# Substitutions in a nanobody directed at peptide deformylase

The nanobody covered a surface of bacterial peptide deformylase that included a largely hydrophobic pocket, acidic side chains around its rim, and an adjoining patch of aromatic residues and lysines.

Target sequence: MFDLITYPNDILKQKTKDVKKVDKDIRKIVNEMKKIMKRNNGVGLAANQIGLDISIFIAESGNKILTFINPKILKFEGEKVLLEEGCLSLPNIWGKIKRYPKVEVEYLDLFGKKKKIKAQGFLAQIIQHEIDHLNGILFAEKAEKLYKIEEIDKQEALNK

Starting nanobody: EVQLVESGGGLVQTGDSLRLSCAASGSTDGLFVMAWFRQAPGKQRELVARVMVWQRPQYADFAKVRFTISRDTAKQTVYLQMSSLRPEDTAVYYCAVGPGSFNYWGQGTQVTVSS

Modelled complex:
């Protein structure tokens, strides 16, 4: 059973280790990561954010959740754009950070097969954010400006 | 100070689609929560959808299948794509934004769905 880890915690600052073999235990971990991300309304989650020192992250893309095992950015494309980010491990902190609009990333899928994709837009942003997590880097360390969010207003219709 | 300008409302028929827009201007730093509310005649104002920086959108049950909220951070604009409109969707739709509380509200845009 895994749970979300919030700052400060040393595992968030450590570079993760590559997965040696993608097996059913890895697929069970990924399923738990998906549950934790959904429960927390997240758009991305890295394994070290749940206390696992392994090179895995997941990311929303449309109505699907993509899994990236041992990811490596091969190429950054375009001029960096100032974008807004938050982090499940840094609750109530948001910031502005420069990211590349396009990246080419290589990774393993849930069956250990090598994949390569070109990502742009929000997915490219998520990939850069989550790979930073896997390298022990929090977005707040790279942000040009940080904000602390006040308590969110109660949603009157959410639980009717 | 933040000013909100809503657009895209109007009179449509059952089954039609509409896209509402809400552009924020002024001191827009720190506007991390954006939402659409609606108020039908004789009813209380109700949340339709909200989006927060770096989170998945959240929807009221009636909107969950037919409506999509999205945000353009570069333009500081939030959208509500409404599809398969029904007469019960007739309401004034309000945009609201803030740093966590909904501190700023638009004047509303009327959506009327006829049979």

Residues are numbered sequentially along each chain, not by an antibody scheme. All structures and effects on binding described here are estimates from a prediction model, and none was measured.

In the starting model, the binder's CDR2 placed W54 in the pocket, flanked by V53 and R56. In CDR1, F32 lay against target W94, Y147 and I149, while D29 paired with target K96 and K145. Framework residues R71 and T73 met target E84. Each design was made from, and compared with, the best so far, called the parent. Substitutions always refer to the binder.

## 1. W54->S

With W54->S in CDR2, predicted affinity fell sharply. The tryptophan had nestled among target V43, E85, G86, F122, Q125, I126 and H129 and hydrogen-bonded to the G86 backbone. The serine variant could not be placed reliably, probably because so small a side chain left the pocket empty.

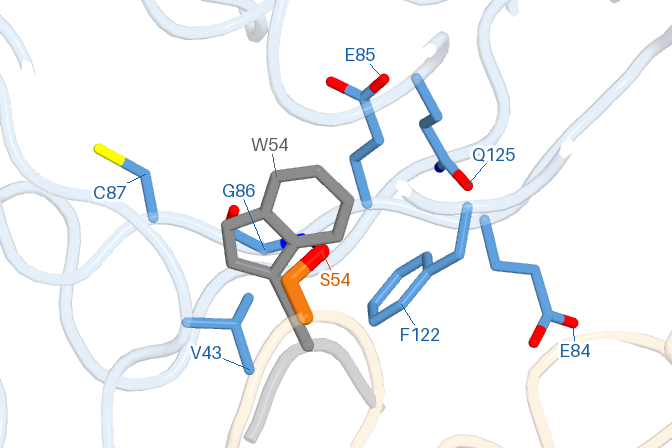
W54->S near target V43, G86, F122 and Q125, with the old side chain in gray, the new one in orange and target residues in blue. The close-ups each come from a single predicted structure, whose polar contacts are dashed; the text follows the consensus of the predictions, so the two can differ.

## 2. R56->T

R56->T, also in CDR2, made the modelled interaction much weaker. Arginine had formed a salt bridge with target E60, and its backbone had hydrogen-bonded to that of target N41. Threonine is short and uncharged, so losing the ion pair plausibly explains why no dependable pose emerged.

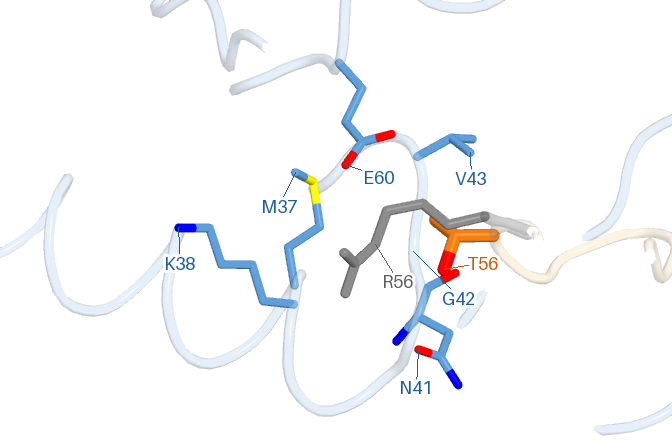
R56->T laid onto the parent's pose, near target K38, N41 and E60.

## 3. R50->G

R50->G, at the start of CDR2, was expected to give a weaker binder. Arginine had only grazed target I152. Glycine made no consistent contact, although binder Q55 now rested against target N41. These small changes did not explain the decline; glycine may have left the loop less well supported.

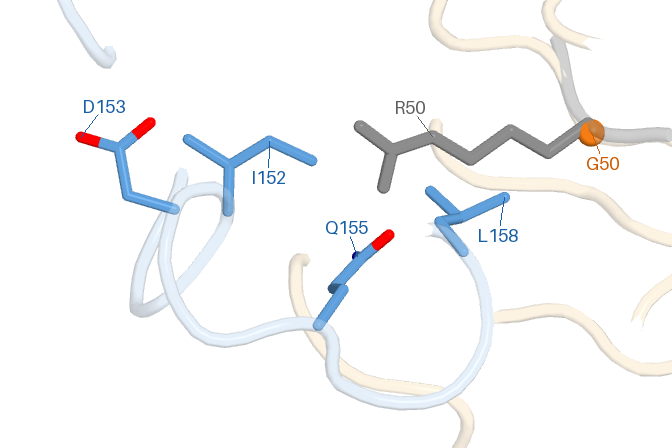
R50->G near target I152, D153, Q155 and L158.

## 4. R50->W + V53->S + F102->L

The modelled interface deteriorated severely with R50->W + V53->S + F102->L, and the binder's position became uncertain. Of the original residues, only V53 had been firmly engaged, against target E84, E85 and W94. Serine would offer less nonpolar surface there, but its effect could not be separated from those at position 50 and in CDR3.

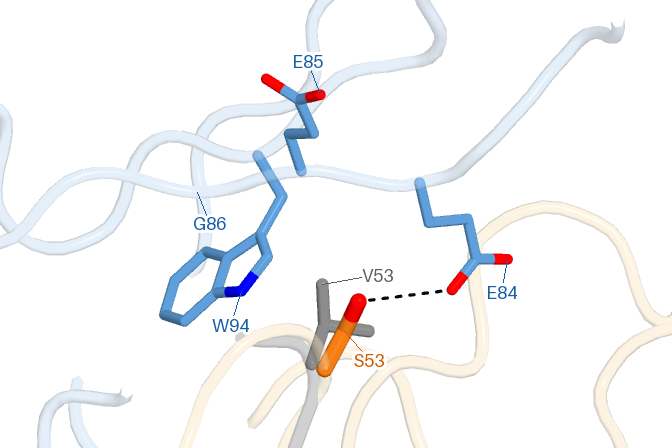
V53->S near target E84, E85, G86 and W94.

## 5. R50->L

Predicted affinity rose with R50->L, and this design became the parent. Leucine, like glycine, gave up the faint contact with target I152 and made no steady replacement. Since the two had opposite outcomes, removing the charge was not a sufficient explanation. A medium-sized hydrophobic side chain may have supported the binder's own structure better.

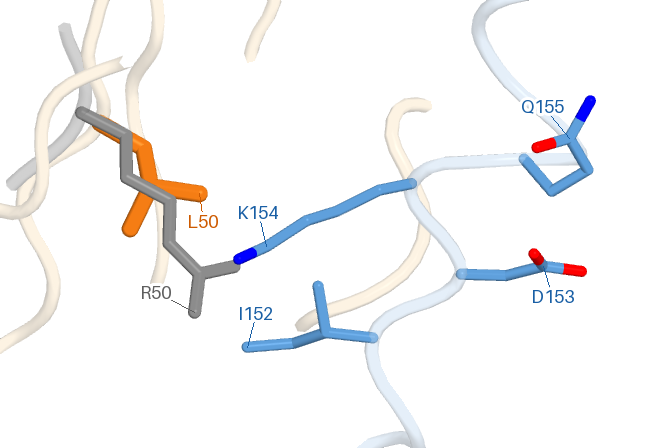
R50->L near target I152, D153, K154 and Q155.

## 6. W54->L

W54->L was expected to yield a far weaker binder, and the model found no convincing placement for it. Leucine is hydrophobic, but it lacks tryptophan's broad ring and NH donor. Together with the serine result, this suggested that the pocket between target V43, G86 and F122 required size and shape as well as nonpolar character.

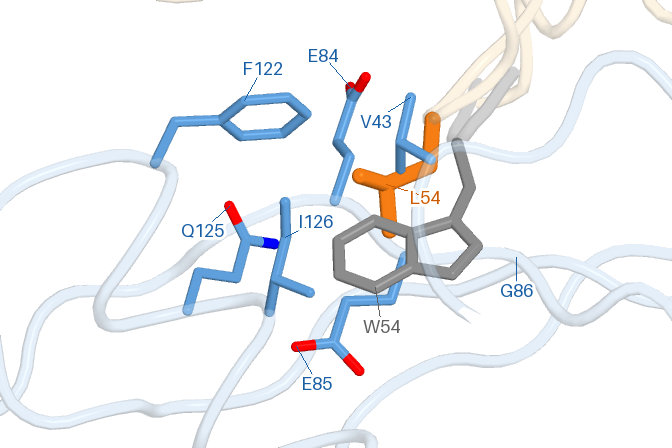
W54->L near target V43, G86, F122 and I126.

## 7. G30->L

G30->L in CDR1 left predicted affinity essentially unchanged, and the parent was retained. Glycine had brushed target W94 and Y147. Leucine made no lasting contact, but binder T28 settled against both rings, while D29 lost its salt bridges to target K96 and K145 and a hydrogen bond to Y147. The loop apparently traded one set of interactions for another of similar value.

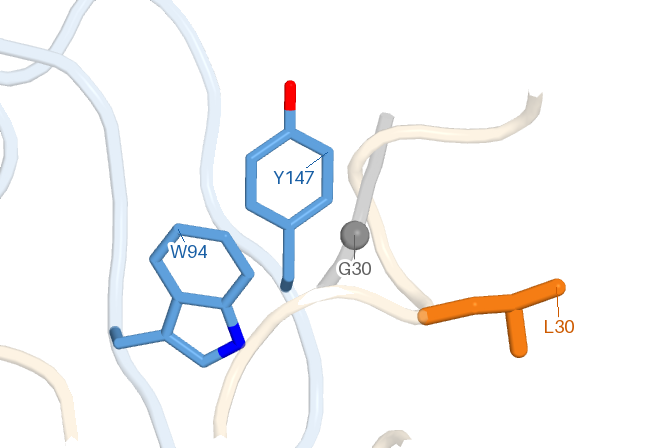
G30->L near target W94 and Y147.

## 8. G100->A

The modelled interaction got weaker with G100->A in CDR3. Glycine had lain lightly along target E150 to D153. Alanine pressed against E150, but neighboring binder P99 lost both its contact and its backbone hydrogen bond with that residue. Even a methyl group seemed enough to disturb the close approach of the two backbones.

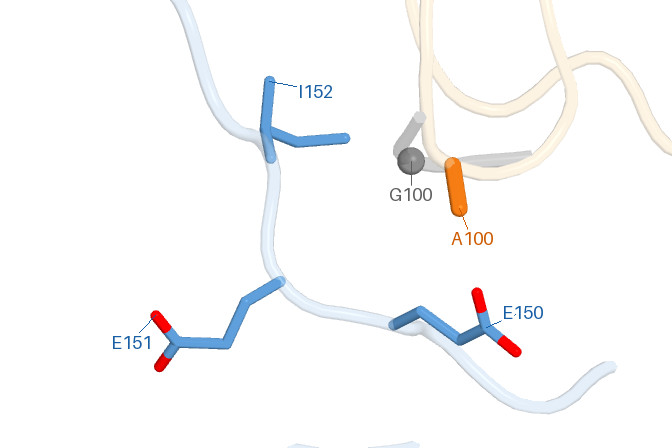
G100->A near target E150, E151 and I152.

## 9. V53->L + R56->E + G100->E

V53->L + R56->E + G100->E lowered predicted affinity greatly, leaving no trustworthy pose. In the parent, R56 had paired with target E60 and hydrogen-bonded to the backbone of target K38. Glutamate there would face a like charge, as would glutamate at position 100 beside target E150 and E151. Repulsion was a likely contributor, although the larger residue at 53 could also have mattered.

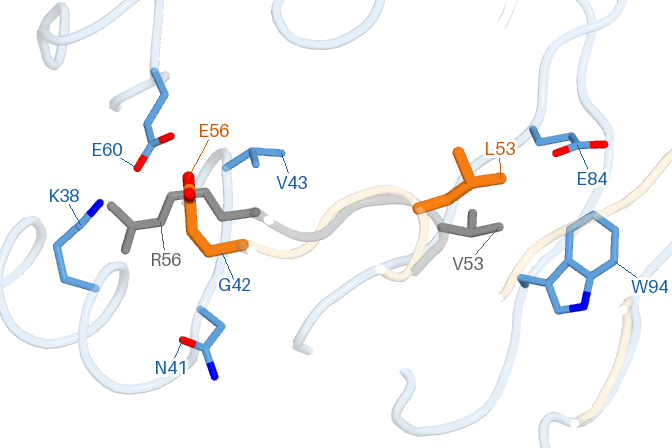
R56->E and V53->L near target K38, E60, E84 and W94.

## 10. V53->F

With V53->F alone, the modelled interface deteriorated markedly. Phenylalanine kept valine's contacts with target E84 and W94 but not with E85, and binder R71 lost its salt bridge to E84. The ring was probably too bulky for this space and disrupted the neighboring framework contact.

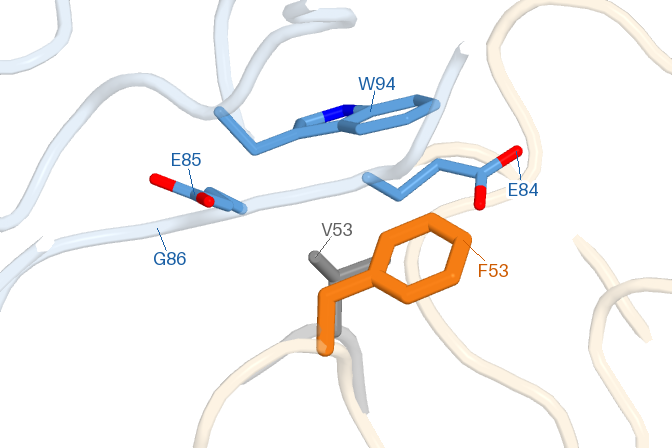
V53->F near target E84, E85, G86 and W94.

## 11. D29->E + L31->N + F102->R

A much weaker binder was predicted for D29->E + L31->N + F102->R, which had no well-defined pose. D29 had engaged target K96, K145 and Y147, whereas L31 had only skimmed target W94, and F102 target I152 and A157. Glutamate preserved the charge at 29, but the other substitutions made two hydrophobic positions polar. The responsible change could not be identified.

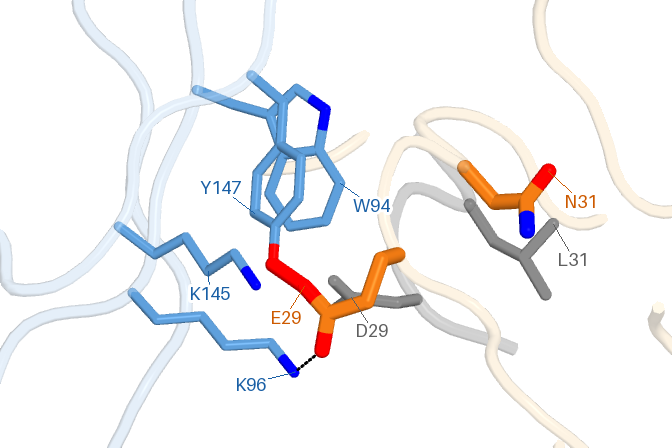
D29->E and L31->N near target W94, K96, K145 and Y147.

## 12. G30->A + L31->F + G100->N

Predicted affinity fell with G30->A + L31->F + G100->N. Binder A30 leaned on target W94, F31 lightly touched target E84 and W94, and framework F37 reached target L158. As with alanine, asparagine at 100 met target E150 while binder P99 lost its hold there. That recurrence made position 100 a suspect, without isolating it.

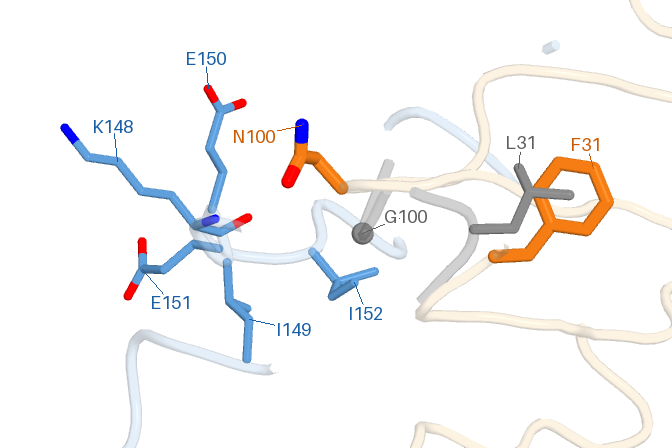
G100->N and L31->F, with target K148 to I152 drawn.

## 13. D29->Y + R56->P + S101->R

D29->Y + R56->P + S101->R weakened the modelled interaction drastically. The binder adopted a different pose, with Y29 against target L83 and G121, far from the pairing that aspartate had made with the lysines. Binder P56 merely grazed target N40, and R101 target E156 and N159. Removing salt bridges from both CDR1 and CDR2 may have released the original orientation.

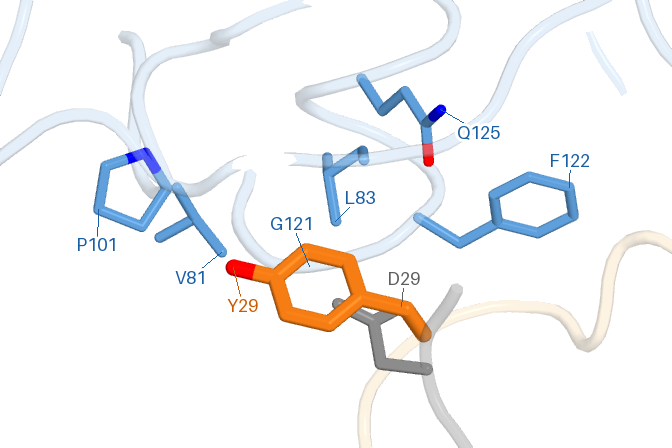
D29->Y near target L83, G121 and F122, with the parent laid onto the new pose.

## 14. D29->Q + M52->L + G100->S

The modelled interface was far poorer with D29->Q + M52->L + G100->S. Neutral glutamine gave up the salt bridges and retained only slight contact with target K96 and Y147. In CDR2, leucine kept methionine's contact with target I152. Serine at 100 remained loosely engaged, and binder P99 again parted from target E150. The losses in CDR1 and CDR3 may have added together.

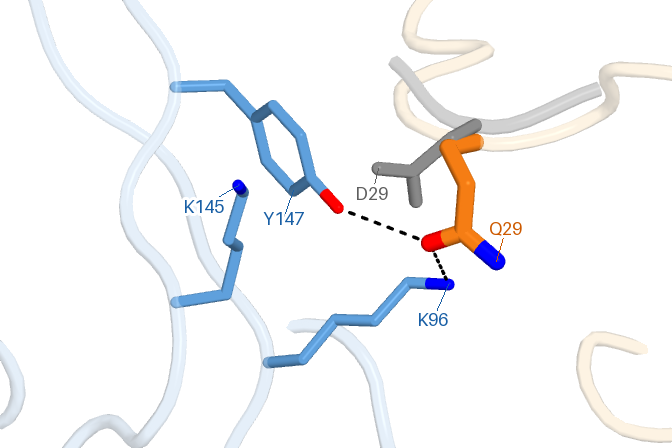
D29->Q near target K96, K145 and Y147.

## 15. G30->S + F32->Y + P99->R

G30->S + F32->Y + P99->R strengthened the modelled interaction, and all were carried into a new parent. Binder S30 rested on target Y147, and Y32 preserved the aromatic contact with target W94 and I149. In CDR3, R99 kept the backbone hydrogen bond to target E150 and added a salt bridge, a natural match for this acidic loop.

Binder D29 also gained a backbone hydrogen bond with target K96, and S101 bonded to the backbone of target E151 and D153, while M52 left target I152. No single substitution could be credited.

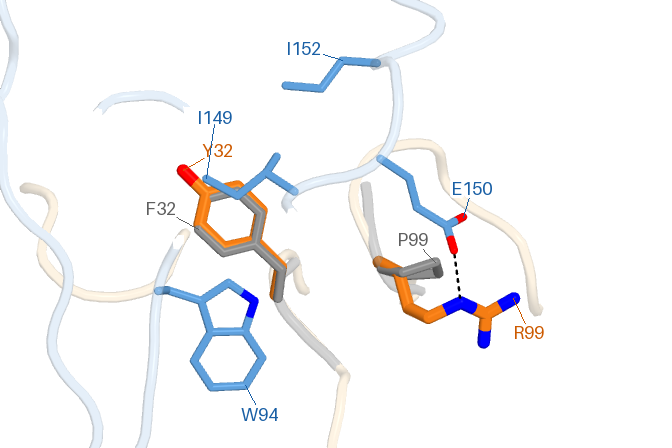
P99->R and F32->Y near target W94, I149, E150 and I152.

## 16. S30->D + M52->K + S101->I

The modelled interface improved with S30->D + M52->K + S101->I, making this design the parent. Aspartate stayed against target Y147, and position 52 had no consistent target contact before or after. Isoleucine exchanged serine's hydrogen bonds for close contact with target E150, I152 and Q155, and binder N103 gained a hydrogen bond to E150. The added nonpolar surface may have helped, although it was not tested alone.

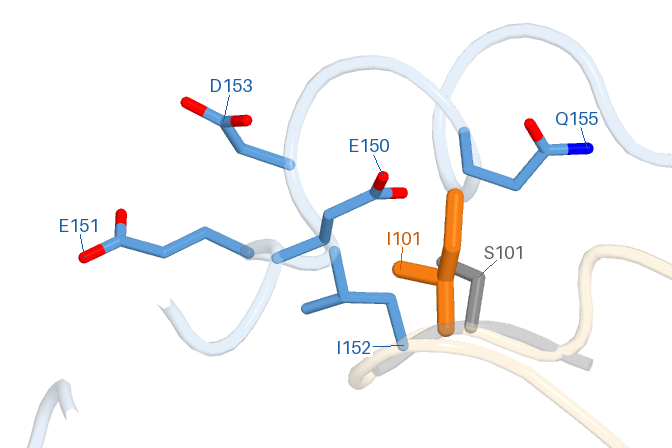
S101->I near target E150, I152 and Q155.

## 17. Y32->F + V53->D + R99->H

Predicted affinity dropped steeply with Y32->F + V53->D + R99->H, and no reliable complex was obtained. Phenylalanine at 32 had been tolerated in earlier parents, so the other changes were likelier causes. Aspartate put a negative charge beside target E84 and E85, and histidine, shorter than arginine and mostly neutral, was unlikely to preserve the salt bridge to target E150.

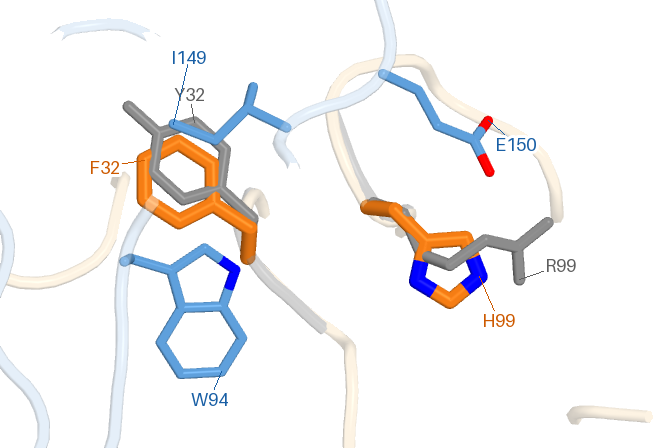
R99->H and Y32->F laid onto the parent's pose, near target W94, I149 and E150.

## The resulting nanobody

Design 16 was the best overall. It carried G30->D + F32->Y + R50->L + M52->K + P99->R + S101->I, had a confidently modelled interface, and was expected to be a much stronger binder than the starting nanobody.

Final sequence: EVQLVESGGGLVQTGDSLRLSCAASGSTDDLYVMAWFRQAPGKQRELVALVKVWQRPQYADFAKVRFTISRDTAKQTVYLQMSSLRPEDTAVYYCAVGRGIFNYWGQGTQVTVSS

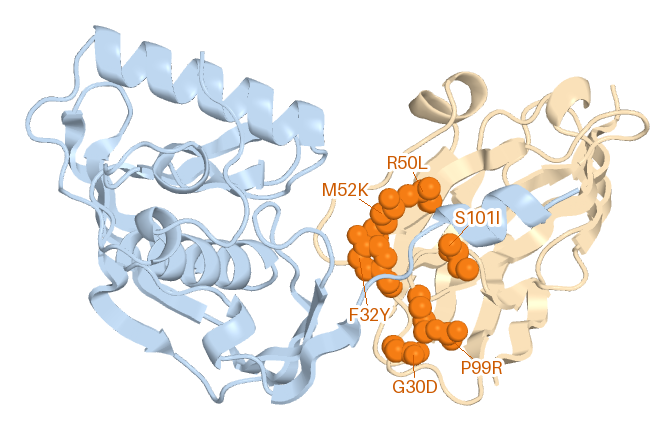
The final complex, with the target in pale blue, the binder in pale orange and side chains that differ from the start as orange spheres.

## What the predictions favored at this surface

CDR2 supplied the core of the interface. The predictions favored tryptophan at 54 to fill the pocket, arginine at 56 to pair with target E60, and compact valine at 53, which left binder R71 paired with target E84. Leucine was preferred at 50, despite making no steady target contact.

The best CDR1 had an aromatic residue at 32 against target W94 and I149, and aspartate at 29 beside target K96, although design 7 suggested that its salt bridges were replaceable. Position 30 was comparatively permissive. Along the target's E150 loop, the favored CDR3 combined arginine at 99, glycine at 100 and isoleucine at 101.

The predictions argued against shrinking W54 or R56, placing a bulky ring at 53, or adding a side chain at 100. Less directly, since the evidence came from combined substitutions, they also disfavored acidic residues facing the target's glutamates.